# Reading an antibody interface: a DUF2442 domain protein from Nitrospira

Target, a DUF2442 domain-containing protein from Nitrospira: MVTNEPRISTIEVSDETITAQLTDGRKISVPLVWSWRLTNATPEQRKNFQIIGNGHGVHWPDVDEDISAIGMLEGLPARPVKHPV

Starting design, an antibody Fv with VH followed by VL: VH: EVQLQESGPSLVKPSQTLSLTCSVTGDSSKIKFWSWIRKFPGNKLEYMGYIDILGGTNYHPSLKSRISITRDTSKNQYYLQLNSVTTEDTATYYCASLTQNVWGAGTTVTVSS VL: DIVLTQSPATLSVTPGDSVSLSCRASQSVLSRLHWYQQKSHESPRLLIKYASTLESGIPSRFSGSGSGTDFTLSINSVETEDFGMYFCQQFYDPTVTFGGGTKLEIK

Modelled complex:
Amino acid sequence: MVTNEPRISTIEVSDETITAQLTDGRKISVPLVWSWRLTNATPEQRKNFQIIGNGHGVHWPDVDEDISAIGMLEGLPARPVKHPV
Amino acid sequence: EVQLQESGPSLVKPSQTLSLTCSVTGDSSKIKFWSWIRKFPGNKLEYMGYIDILGGTNYHPSLKSRISITRDTSKNQYYLQLNSVTTEDTATYYCASLTQNVWGAGTTVTVSS
Amino acid sequence: DIVLTQSPATLSVTPGDSVSLSCRASQSVLSRLHWYQQKSHESPRLLIKYASTLESGIPSRFSGSGSGTDFTLSINSVETEDFGMYFCQQFYDPTVTFGGGTKLEIK
């Protein structure tokens, strides 16, 4: 059962985009340059992510970047976010 | 292979606008941010700001009221405009891609009456 | 913005000496710090990327260490071509900043 809130099941960072696969079957791509920290990360750093908040967000510890599922859907550029936990 | 080259006036009078051009040749497909950096007499470096592939800009706060970075993607050229210059803006100006470690040769601009 | 403080401002050495240059950040930049060399009338030359990774083509006598707020560039057995200015640069924040530089000069 998919809720009204989007959840990320996996994520991929290419040289041009950040693409999330959602649990409800949607796929969302945003431009990589929306994240300064991921744009300036190594391929290994981009692959080292953690799905957090039960799929509501993604954290990359090597570059201290967070992206929310809602943020990707609303089309907001990535910004520094206070760590909720 | 990519090359960056700065061009513009070598002398600008105080209170005028400094305008420089960065011309990009070769394969620039991996460049995501085009940056302007300057080196003052006394060898201090200042990052001035960048423009990204989507036209978004980020400027150093000390310059935000006077700086504009723009582009013409059809000419593969990137522009620096610095308003209301003073003698303290005398420097060598570089365009660069820091993520690809590519720098222009620099152009020296003197602000003097 | 993030302030990078380099010390010493000037370091006078004889070729063959080993030296360490310090860069201290006003807040953590993780390992998102580069080291550059700049000689007179030249563009900056990248030496060390991501705090500790040697750039291709840079001699192995150069090394970098540190993370967070405290970073060190080391030169083992300084050669005559190493004299010049050295800068650290953080790219953790989109408002990139440079340190004030260390001048490495011949004693």

Residues are numbered sequentially along each chain as shown, so antibody positions may differ from standard schemes. Every structure and outcome here comes from a prediction model, and none has been tested in the laboratory.

## The site

The binder covers a helical stretch of the target, including V33, W36, R37, T39 and N40, along with nearby loops and strands that contribute D15, P31, V63 and D64. It is a mixed surface: W36 offers a broad aromatic face, V33 and P31 are greasy, and R37, N40 and D64 are charged or polar.

In the starting model, VH lies over V33 and W36. K32 hydrogen-bonds to the backbone of D15, F33 and Y50 rest against W36, and I53 and L54 cover V33. VL takes the N40 side. Its Y50 and R32 hydrogen-bond to the backbone of N40, F91 and Y92 use their own backbones to bond W36 and R37, and P94 and V96 lie against W36. Each mutant below is compared with the best design so far, which at first is this one.

## VH F33 and its neighbours

Does F33W in VH, combined with L30F in VL, strengthen how the binder holds onto the target? VH F33 sits in CDR-H1 against the target's V33, W36 and T39. VL L30, in CDR-L1, touches V63.

Prediction: No, binding gets much weaker, and the best design so far is unchanged. The model does not settle on a trustworthy arrangement, so there are no new contacts to read. Both mutations enlarge a side chain, and one inference is that the site lacks room for at least one of them.

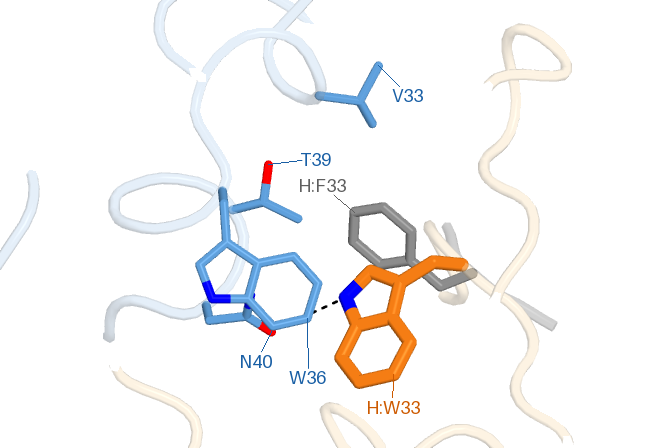
Close-up of VH F33W near the target's V33, W36, T39 and N40, with the old side chain gray, the new one orange and the target's residues blue. Each close-up shows one of several predicted models, with close polar atoms joined by dashes; the text counts only contacts that most of the models share.

Evaluate F33Y with L54I, both in VH: better binder, worse binder, or equivalent? F33 has the contacts just described, and L54, in CDR-H2, covers the target's P31 and V33.

Prediction: Equivalent, so the mutant is not carried forward. Y33 keeps all of F33's packing and adds hydrogen bonds to T39 and to the backbone of V33. I54 still covers P31 and V33, while VL Y50 loses its packing on T42. Probably little changes because tyrosine keeps the aromatic ring and isoleucine is about as large and greasy as leucine.

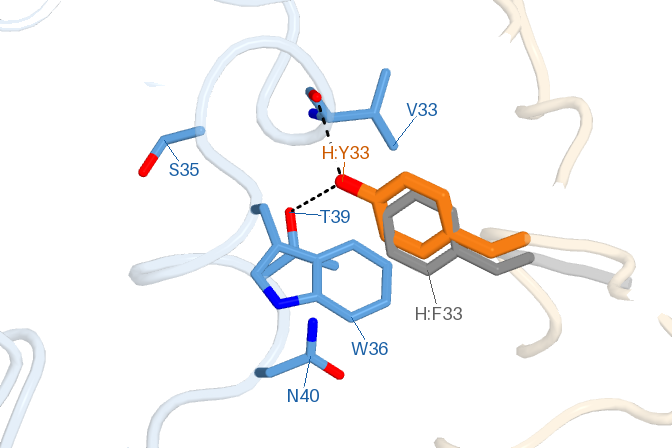
Close-up of VH F33Y with the target's V33, S35, W36, T39 and N40.

## Where VH and VL share the helix

Tag the variant with D52N in VH and R32A in VL with one of: better, worse, tie. VH D52, in CDR-H2, only grazes the target's V33. VL R32, in CDR-L1, is much busier: it hydrogen-bonds to the backbones of R37 and N40 and packs against R37, N40 and V63.

Prediction: Better. This mutant becomes the best design so far. N52 still only grazes V33, and A32 has no lasting contact at all, while VH F33 moves its packing from V33 to N40. Contacts are lost, yet the prediction improves. Perhaps removing a positive charge from beside the target's positive R37 helps, but the D52N mutation came along too, so the credit is unassigned.

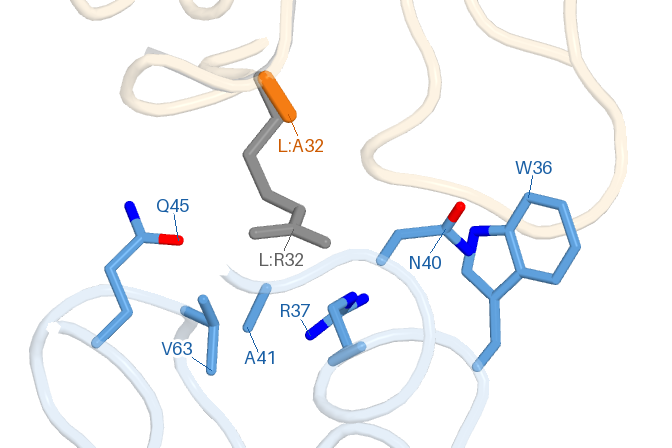
Close-up of VL R32A with the target's W36, R37, N40, A41, Q45 and V63.

Does Y50E with F91G, both in VL, strengthen how the binder holds onto the target? Y50, in CDR-L2, hydrogen-bonds to the backbone of N40 and packs on T42. F91, in CDR-L3, packs on N40, and its backbone bonds to W36.

Prediction: No, binding gets much weaker, and the mutant is dropped. E50 bonds to Q45 instead, and G91 keeps only the backbone bond to W36. VH F33 shifts from N40 back to V33, and VH T99 gains a hydrogen bond to N40. The likely cost is the loss of two aromatic side chains at once, though the pair cannot say which matters more.

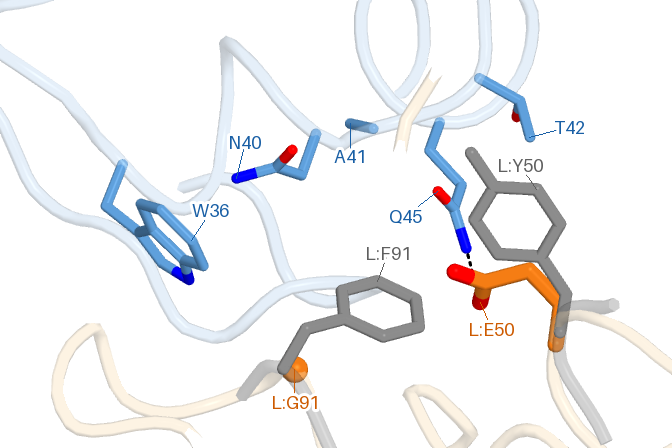
Close-up of VL Y50E and F91G with the target's W36, N40, A41, T42 and Q45.

Evaluate Y50W with T99A, both in VH: better binder, worse binder, or equivalent? Y50, in CDR-H2, packs on the target's W36. T99, in CDR-H3, has only a slight touch on N40.

Prediction: Equivalent, and the best design so far stands. W50 still packs on W36, and A99 touches N40 as lightly as threonine did. A plausible reading is that one large aromatic side chain stands in for another against W36.

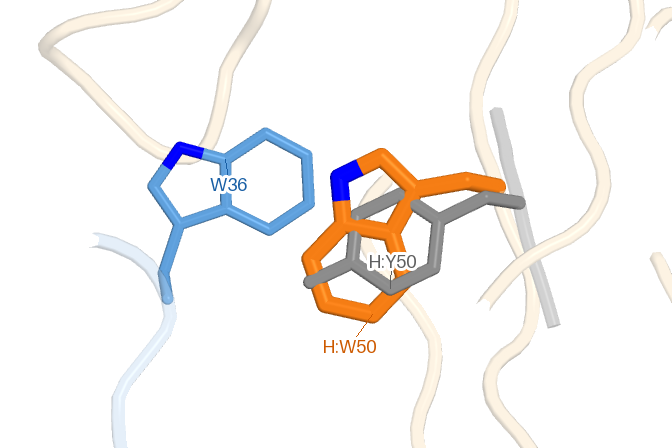
Close-up of VH Y50W with the target's W36.

Tag the variant with S31T and A32Q, both in VL, with one of: better, worse, tie. S31 lightly brushes the target's Q45. A32, the alanine brought in earlier, has no lasting contact.

Prediction: Better. This mutant is the new best design so far, carrying VH N52 with VL T31 and Q32. T31 touches Q45 no more than serine did, while Q32 forms a hydrogen bond with Q45. An uncharged polar side chain suits a polar partner, so Q32 is the likelier contributor, but the two mutations are not tested apart.

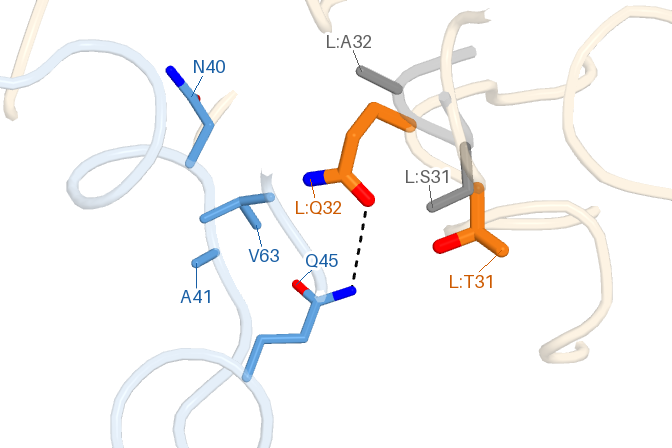
Close-up of VL A32Q and S31T with the target's N40, A41, Q45 and V63.

## VH F33 and the loops around it

Does F33L in VH, combined with T95P in VL, strengthen how the binder holds onto the target? In this design F33 packs on W36 and N40. VL T95, in CDR-L3, has no steady contact.

Prediction: No, binding gets much weaker, and the mutant is not kept. L33 still reaches W36 but loses N40, and P95 makes no steady contact either. VL D93 gains a salt bridge with R37, which does not rescue the prediction. Leucine lacks an aromatic ring, which may cost something here, although T95P could also be responsible.

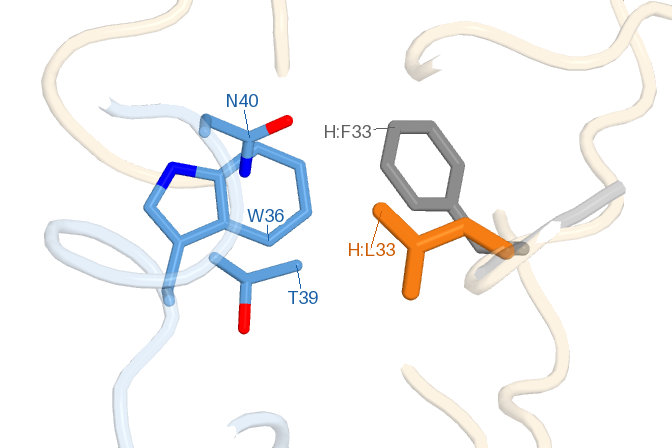
Close-up of VH F33L with the target's W36, T39 and N40.

Evaluate F33L in VH with L30M in VL: better binder, worse binder, or equivalent? F33 again packs on W36 and N40, and VL L30 packs on V63 and D64.

Prediction: Worse binder, so the best design so far stays. L33 once more keeps W36 and loses N40, while M30 keeps D64 and loses V63. Both side chains give up a contact. F33L now appears in two weaker mutants with different partners, which fits the idea that leucine is too small a replacement for phenylalanine, without proving it.

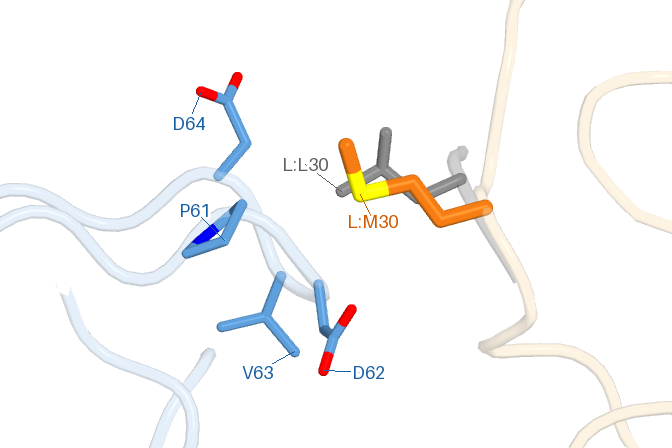
Close-up of VL L30M with the target's P61, D62, V63 and D64.

Tag the variant with F33T and G55W, both in VH, with one of: better, worse, tie. F33 packs on W36 and N40. G55, in CDR-H2, has no steady contact.

Prediction: Worse, by a large margin, and the mutant is set aside. The whole binder shifts on the target. T33 only skims W36, while W55 packs on V33 and W36 and hydrogen-bonds to the backbone of V33. VH K32 trades its bond to the D15 backbone and its packing on T39 for a salt bridge with E16, and VL Q32 adds a bond to the backbone of N40. The bulk of tryptophan in place of glycine probably forces the shift, but F33T removes an aromatic anchor as well.

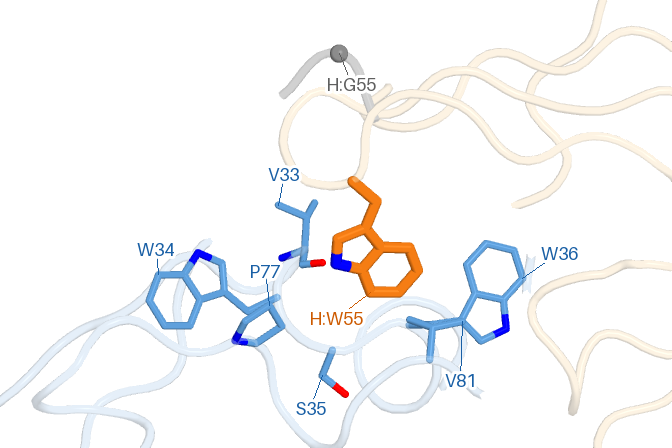
Close-up of VH G55W with the target's V33, W34, S35, W36, P77 and V81, the old binder being laid onto the new pose.

## CDR-H2 and the VL loops

Does N52V with L54V, both in VH, strengthen how the binder holds onto the target? N52 only grazes V33, whereas L54 packs on P31 and V33.

Prediction: No, binding gets much weaker, and neither mutation is carried forward. V52 has no steady contact, and V54 loses P31 and keeps only a faint touch on V33. Nearby, I53 loses V33 and F33 loses N40. Valine is shorter than leucine, so V54 may simply fail to fill the space, though N52V also swaps a polar side chain for a greasy one.

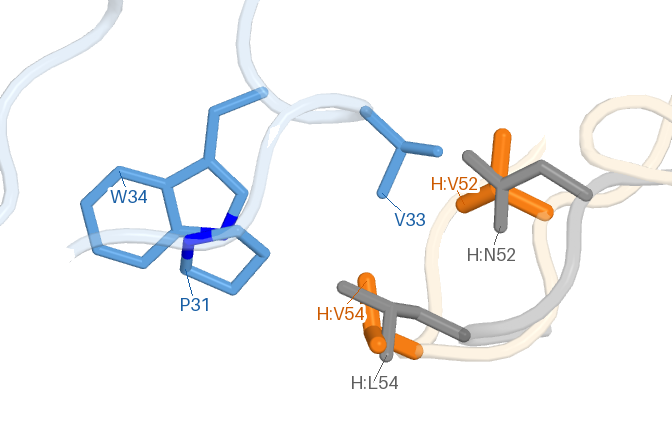
Close-up of VH L54V and N52V with the target's P31, V33 and W34.

Evaluate L54G in VH with Y50E in VL: better binder, worse binder, or equivalent? L54 packs on P31 and V33. VL Y50 hydrogen-bonds to the backbone of N40 and packs on T42.

Prediction: Worse binder, by a wide margin, and the best design so far is unchanged. The modelled arrangement is too uncertain to yield dependable contacts. Glycine has no side chain with which to cover P31 and V33, a likely part of the loss, but Y50E may contribute just as much.

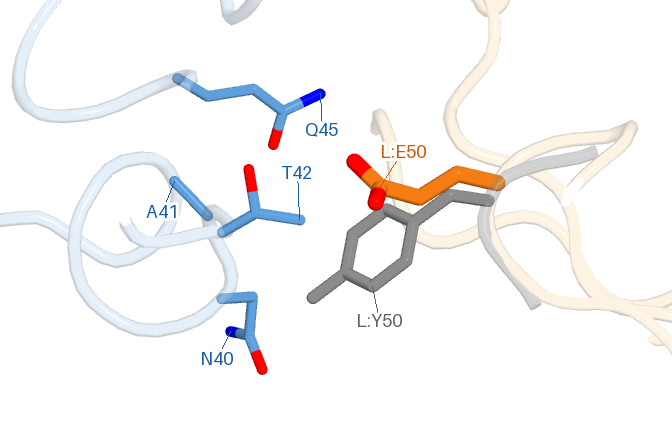
Close-up of VL Y50E with the target's N40, A41, T42 and Q45, the variant being laid onto the earlier design's pose.

Tag the variant with N58Y in VH and Q32Y in VL with one of: better, worse, tie. VH N58, in CDR-H2, has no steady contact, and VL Q32 hydrogen-bonds to Q45.

Prediction: Worse, and far so; Q32 stays in place. Y58 remains without steady contact. Y32 gives up Q45, bonds to the backbone of R37 and packs on V63, while VH F33 moves from N40 to V33. Tyrosine is bulkier than glutamine, which may disturb this spot, though N58Y cannot be excluded as a cause.

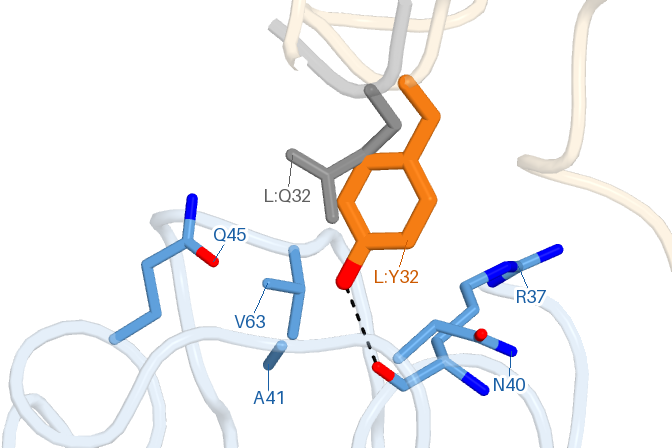
Close-up of VL Q32Y with the target's R37, N40, A41, Q45 and V63.

## CDR-L3 and its surroundings

Does Y92F with D93E, both in VL, strengthen how the binder holds onto the target? Y92 hydrogen-bonds to R37 and D64 and packs on both. D93 makes only a passing touch on W36.

Prediction: No, binding stays roughly where it was, so the best design so far is retained. F92 keeps the packing but swaps the side-chain bonds for a backbone bond to R37. E93 forms a salt bridge with R37 and a backbone bond to W36. The negative E93 beside the positive R37 may offset what F92 loses.

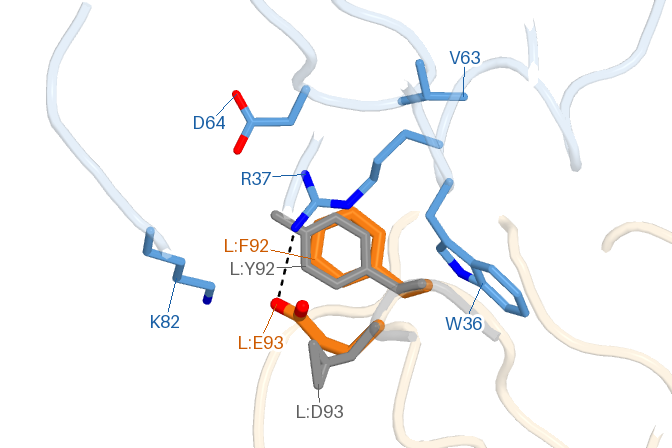
Close-up of VL Y92F and D93E with the target's W36, R37, V63, D64 and K82.

Evaluate Y50Q with P94D, both in VL: better binder, worse binder, or equivalent? Y50 bonds to the backbone of N40 and packs on T42, and P94 packs on W36.

Prediction: Worse binder, by a large amount, and the mutant is dropped. Q50 keeps both of the old contacts and adds a bond to Q45, and D94 still packs on W36. Elsewhere, VL Q32 loses Q45 and VH F33 swaps N40 for V33. A charged aspartate is a poorer match than proline for the greasy face of W36, a possible reason, but the loss of Y50's ring may matter too.

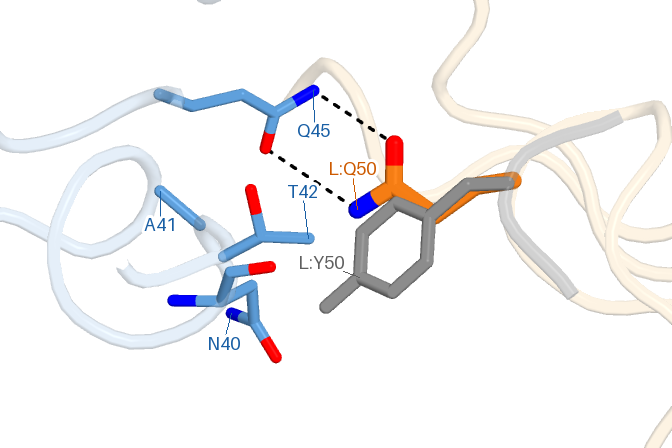
Close-up of VL Y50Q with the target's N40, A41, T42 and Q45.

Tag the variant with T57L in VH and D93A in VL with one of: better, worse, tie. VH T57, in CDR-H2, has no steady contact, and VL D93 lightly touches W36.

Prediction: Worse, and the best design so far holds. L57 still finds no steady contact. A93 gains a backbone bond to W36, while VH F33 again trades N40 for V33. One candidate reason is the loss of a negative charge close to the target's R37.

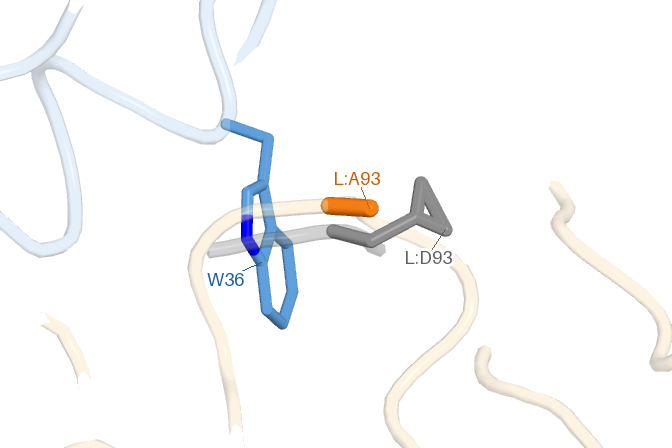
Close-up of VL D93A with the target's W36.

Does F91H with T95S, both in VL, strengthen how the binder holds onto the target? F91 packs on N40 and bonds to W36 through its backbone. T95 has no steady contact.

Prediction: No, binding gets much weaker, and F91 and T95 stay. Yet H91 keeps both old contacts and adds a hydrogen bond to the backbone of N40, as does Q32, while S95 remains without steady contact. The contacts do not explain this loss.

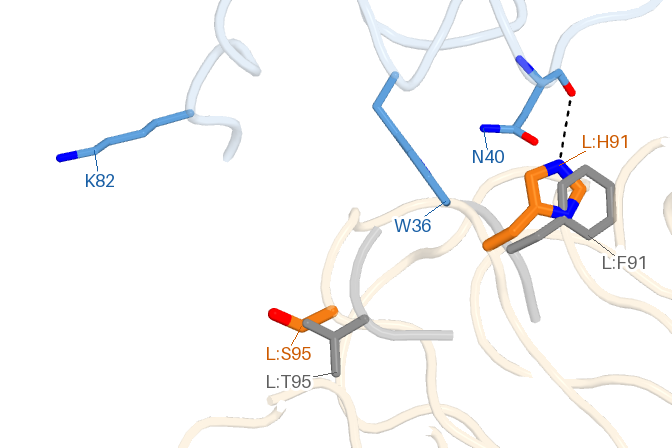
Close-up of VL F91H and T95S with the target's W36, N40 and K82.

Evaluate T57Y in VH with D93Y in VL: better binder, worse binder, or equivalent? T57 has no steady contact, and D93 only brushes W36.

Prediction: Worse binder, so neither mutation is kept. Y57 gains a faint touch on P80, Y93 lightly meets W36 and R37, and VH N52 now packs on V33. As with D93A, a negative charge near R37 disappears, which may outweigh the added surface.

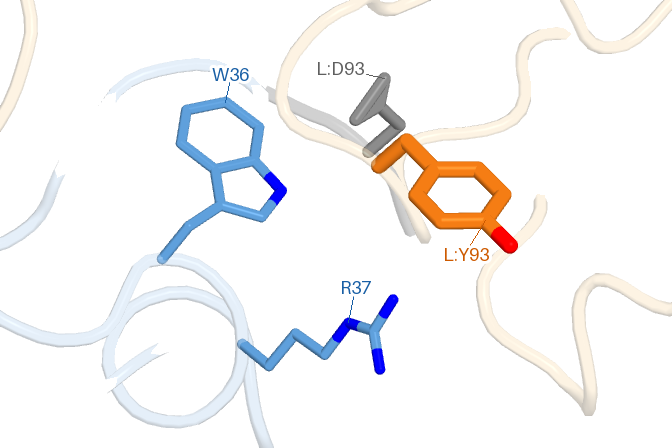
Close-up of VL D93Y with the target's W36 and R37.

Tag the variant with F91G and T95P, both in VL, with one of: better, worse, tie. F91 packs on N40 and bonds to W36 through its backbone, and T95 has no steady contact.

Prediction: Worse, by a large margin, and the mutant is rejected. G91 keeps the backbone bond but loses the packing on N40, and P95 finds nothing steady. Q32 gains a bond to the backbone of N40, and D93 gains a salt bridge with R37. The missing aromatic side chain is the likeliest cost, with T95P a possible partner in it.

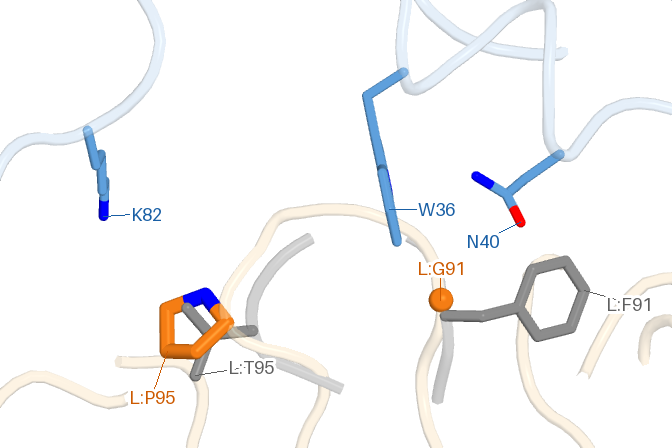
Close-up of VL F91G and T95P with the target's W36, N40 and K82.

## What this target wants from a binder

The overall best is the design with D52N in VH and S31T and R32Q in VL. It is predicted to bind far better than the starting design, with a confidently modelled interface.

Final design, VH followed by VL: VH: EVQLQESGPSLVKPSQTLSLTCSVTGDSSKIKFWSWIRKFPGNKLEYMGYINILGGTNYHPSLKSRISITRDTSKNQYYLQLNSVTTEDTATYYCASLTQNVWGAGTTVTVSS VL: DIVLTQSPATLSVTPGDSVSLSCRASQSVLTQLHWYQQKSHESPRLLIKYASTLESGIPSRFSGSGSGTDFTLSINSVETEDFGMYFCQQFYDPTVTFGGGTKLEIK

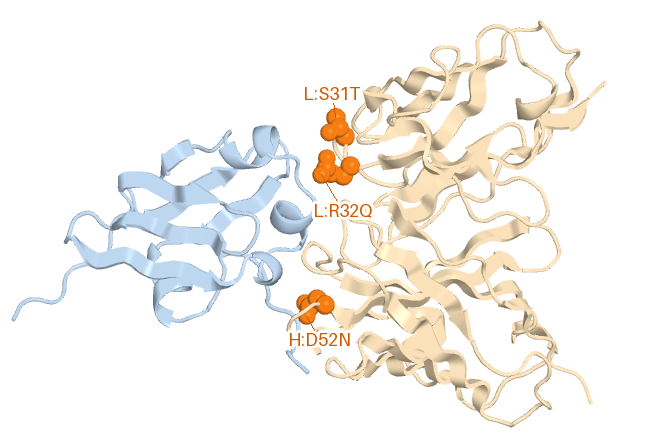
The whole final complex, with the target pale blue, the binder pale orange and the side chains that differ from the start shown as orange spheres.

The predictions favor an aromatic residue at VH 33, beside W36 and N40. Phenylalanine and tyrosine look interchangeable, while every mutant with tryptophan, leucine or threonine there is weaker, always with a second mutation present. VH 50 also suits a large aromatic side chain against W36. VH 54 favors a greasy residue long enough to cover P31 and V33: leucine or isoleucine, rather than valine or glycine.

On VL, the predictions favor keeping Y50 and F91 around N40. Every replacement tried at either position comes with a large predicted loss, even where contacts survive, though never in isolation. At position 32, a modest, uncharged side chain is favored: alanine and then glutamine accompany the gains, whereas arginine is left behind and tyrosine appears in a much weaker mutant. At 93, a negative charge near R37 seems worth keeping, since glutamate ties while alanine and tyrosine accompany losses. P94 is best left alone against W36, pending a cleaner test.

VH K32 and I53 and VL V96 also touch the target in the final model, but they are never varied, so their importance is untested. The broader lesson is to match size, charge and aromatic character to each spot instead of counting contacts. Removing the well-connected R32 accompanies a predicted gain, and adding a bond at F91H does not prevent a large predicted loss.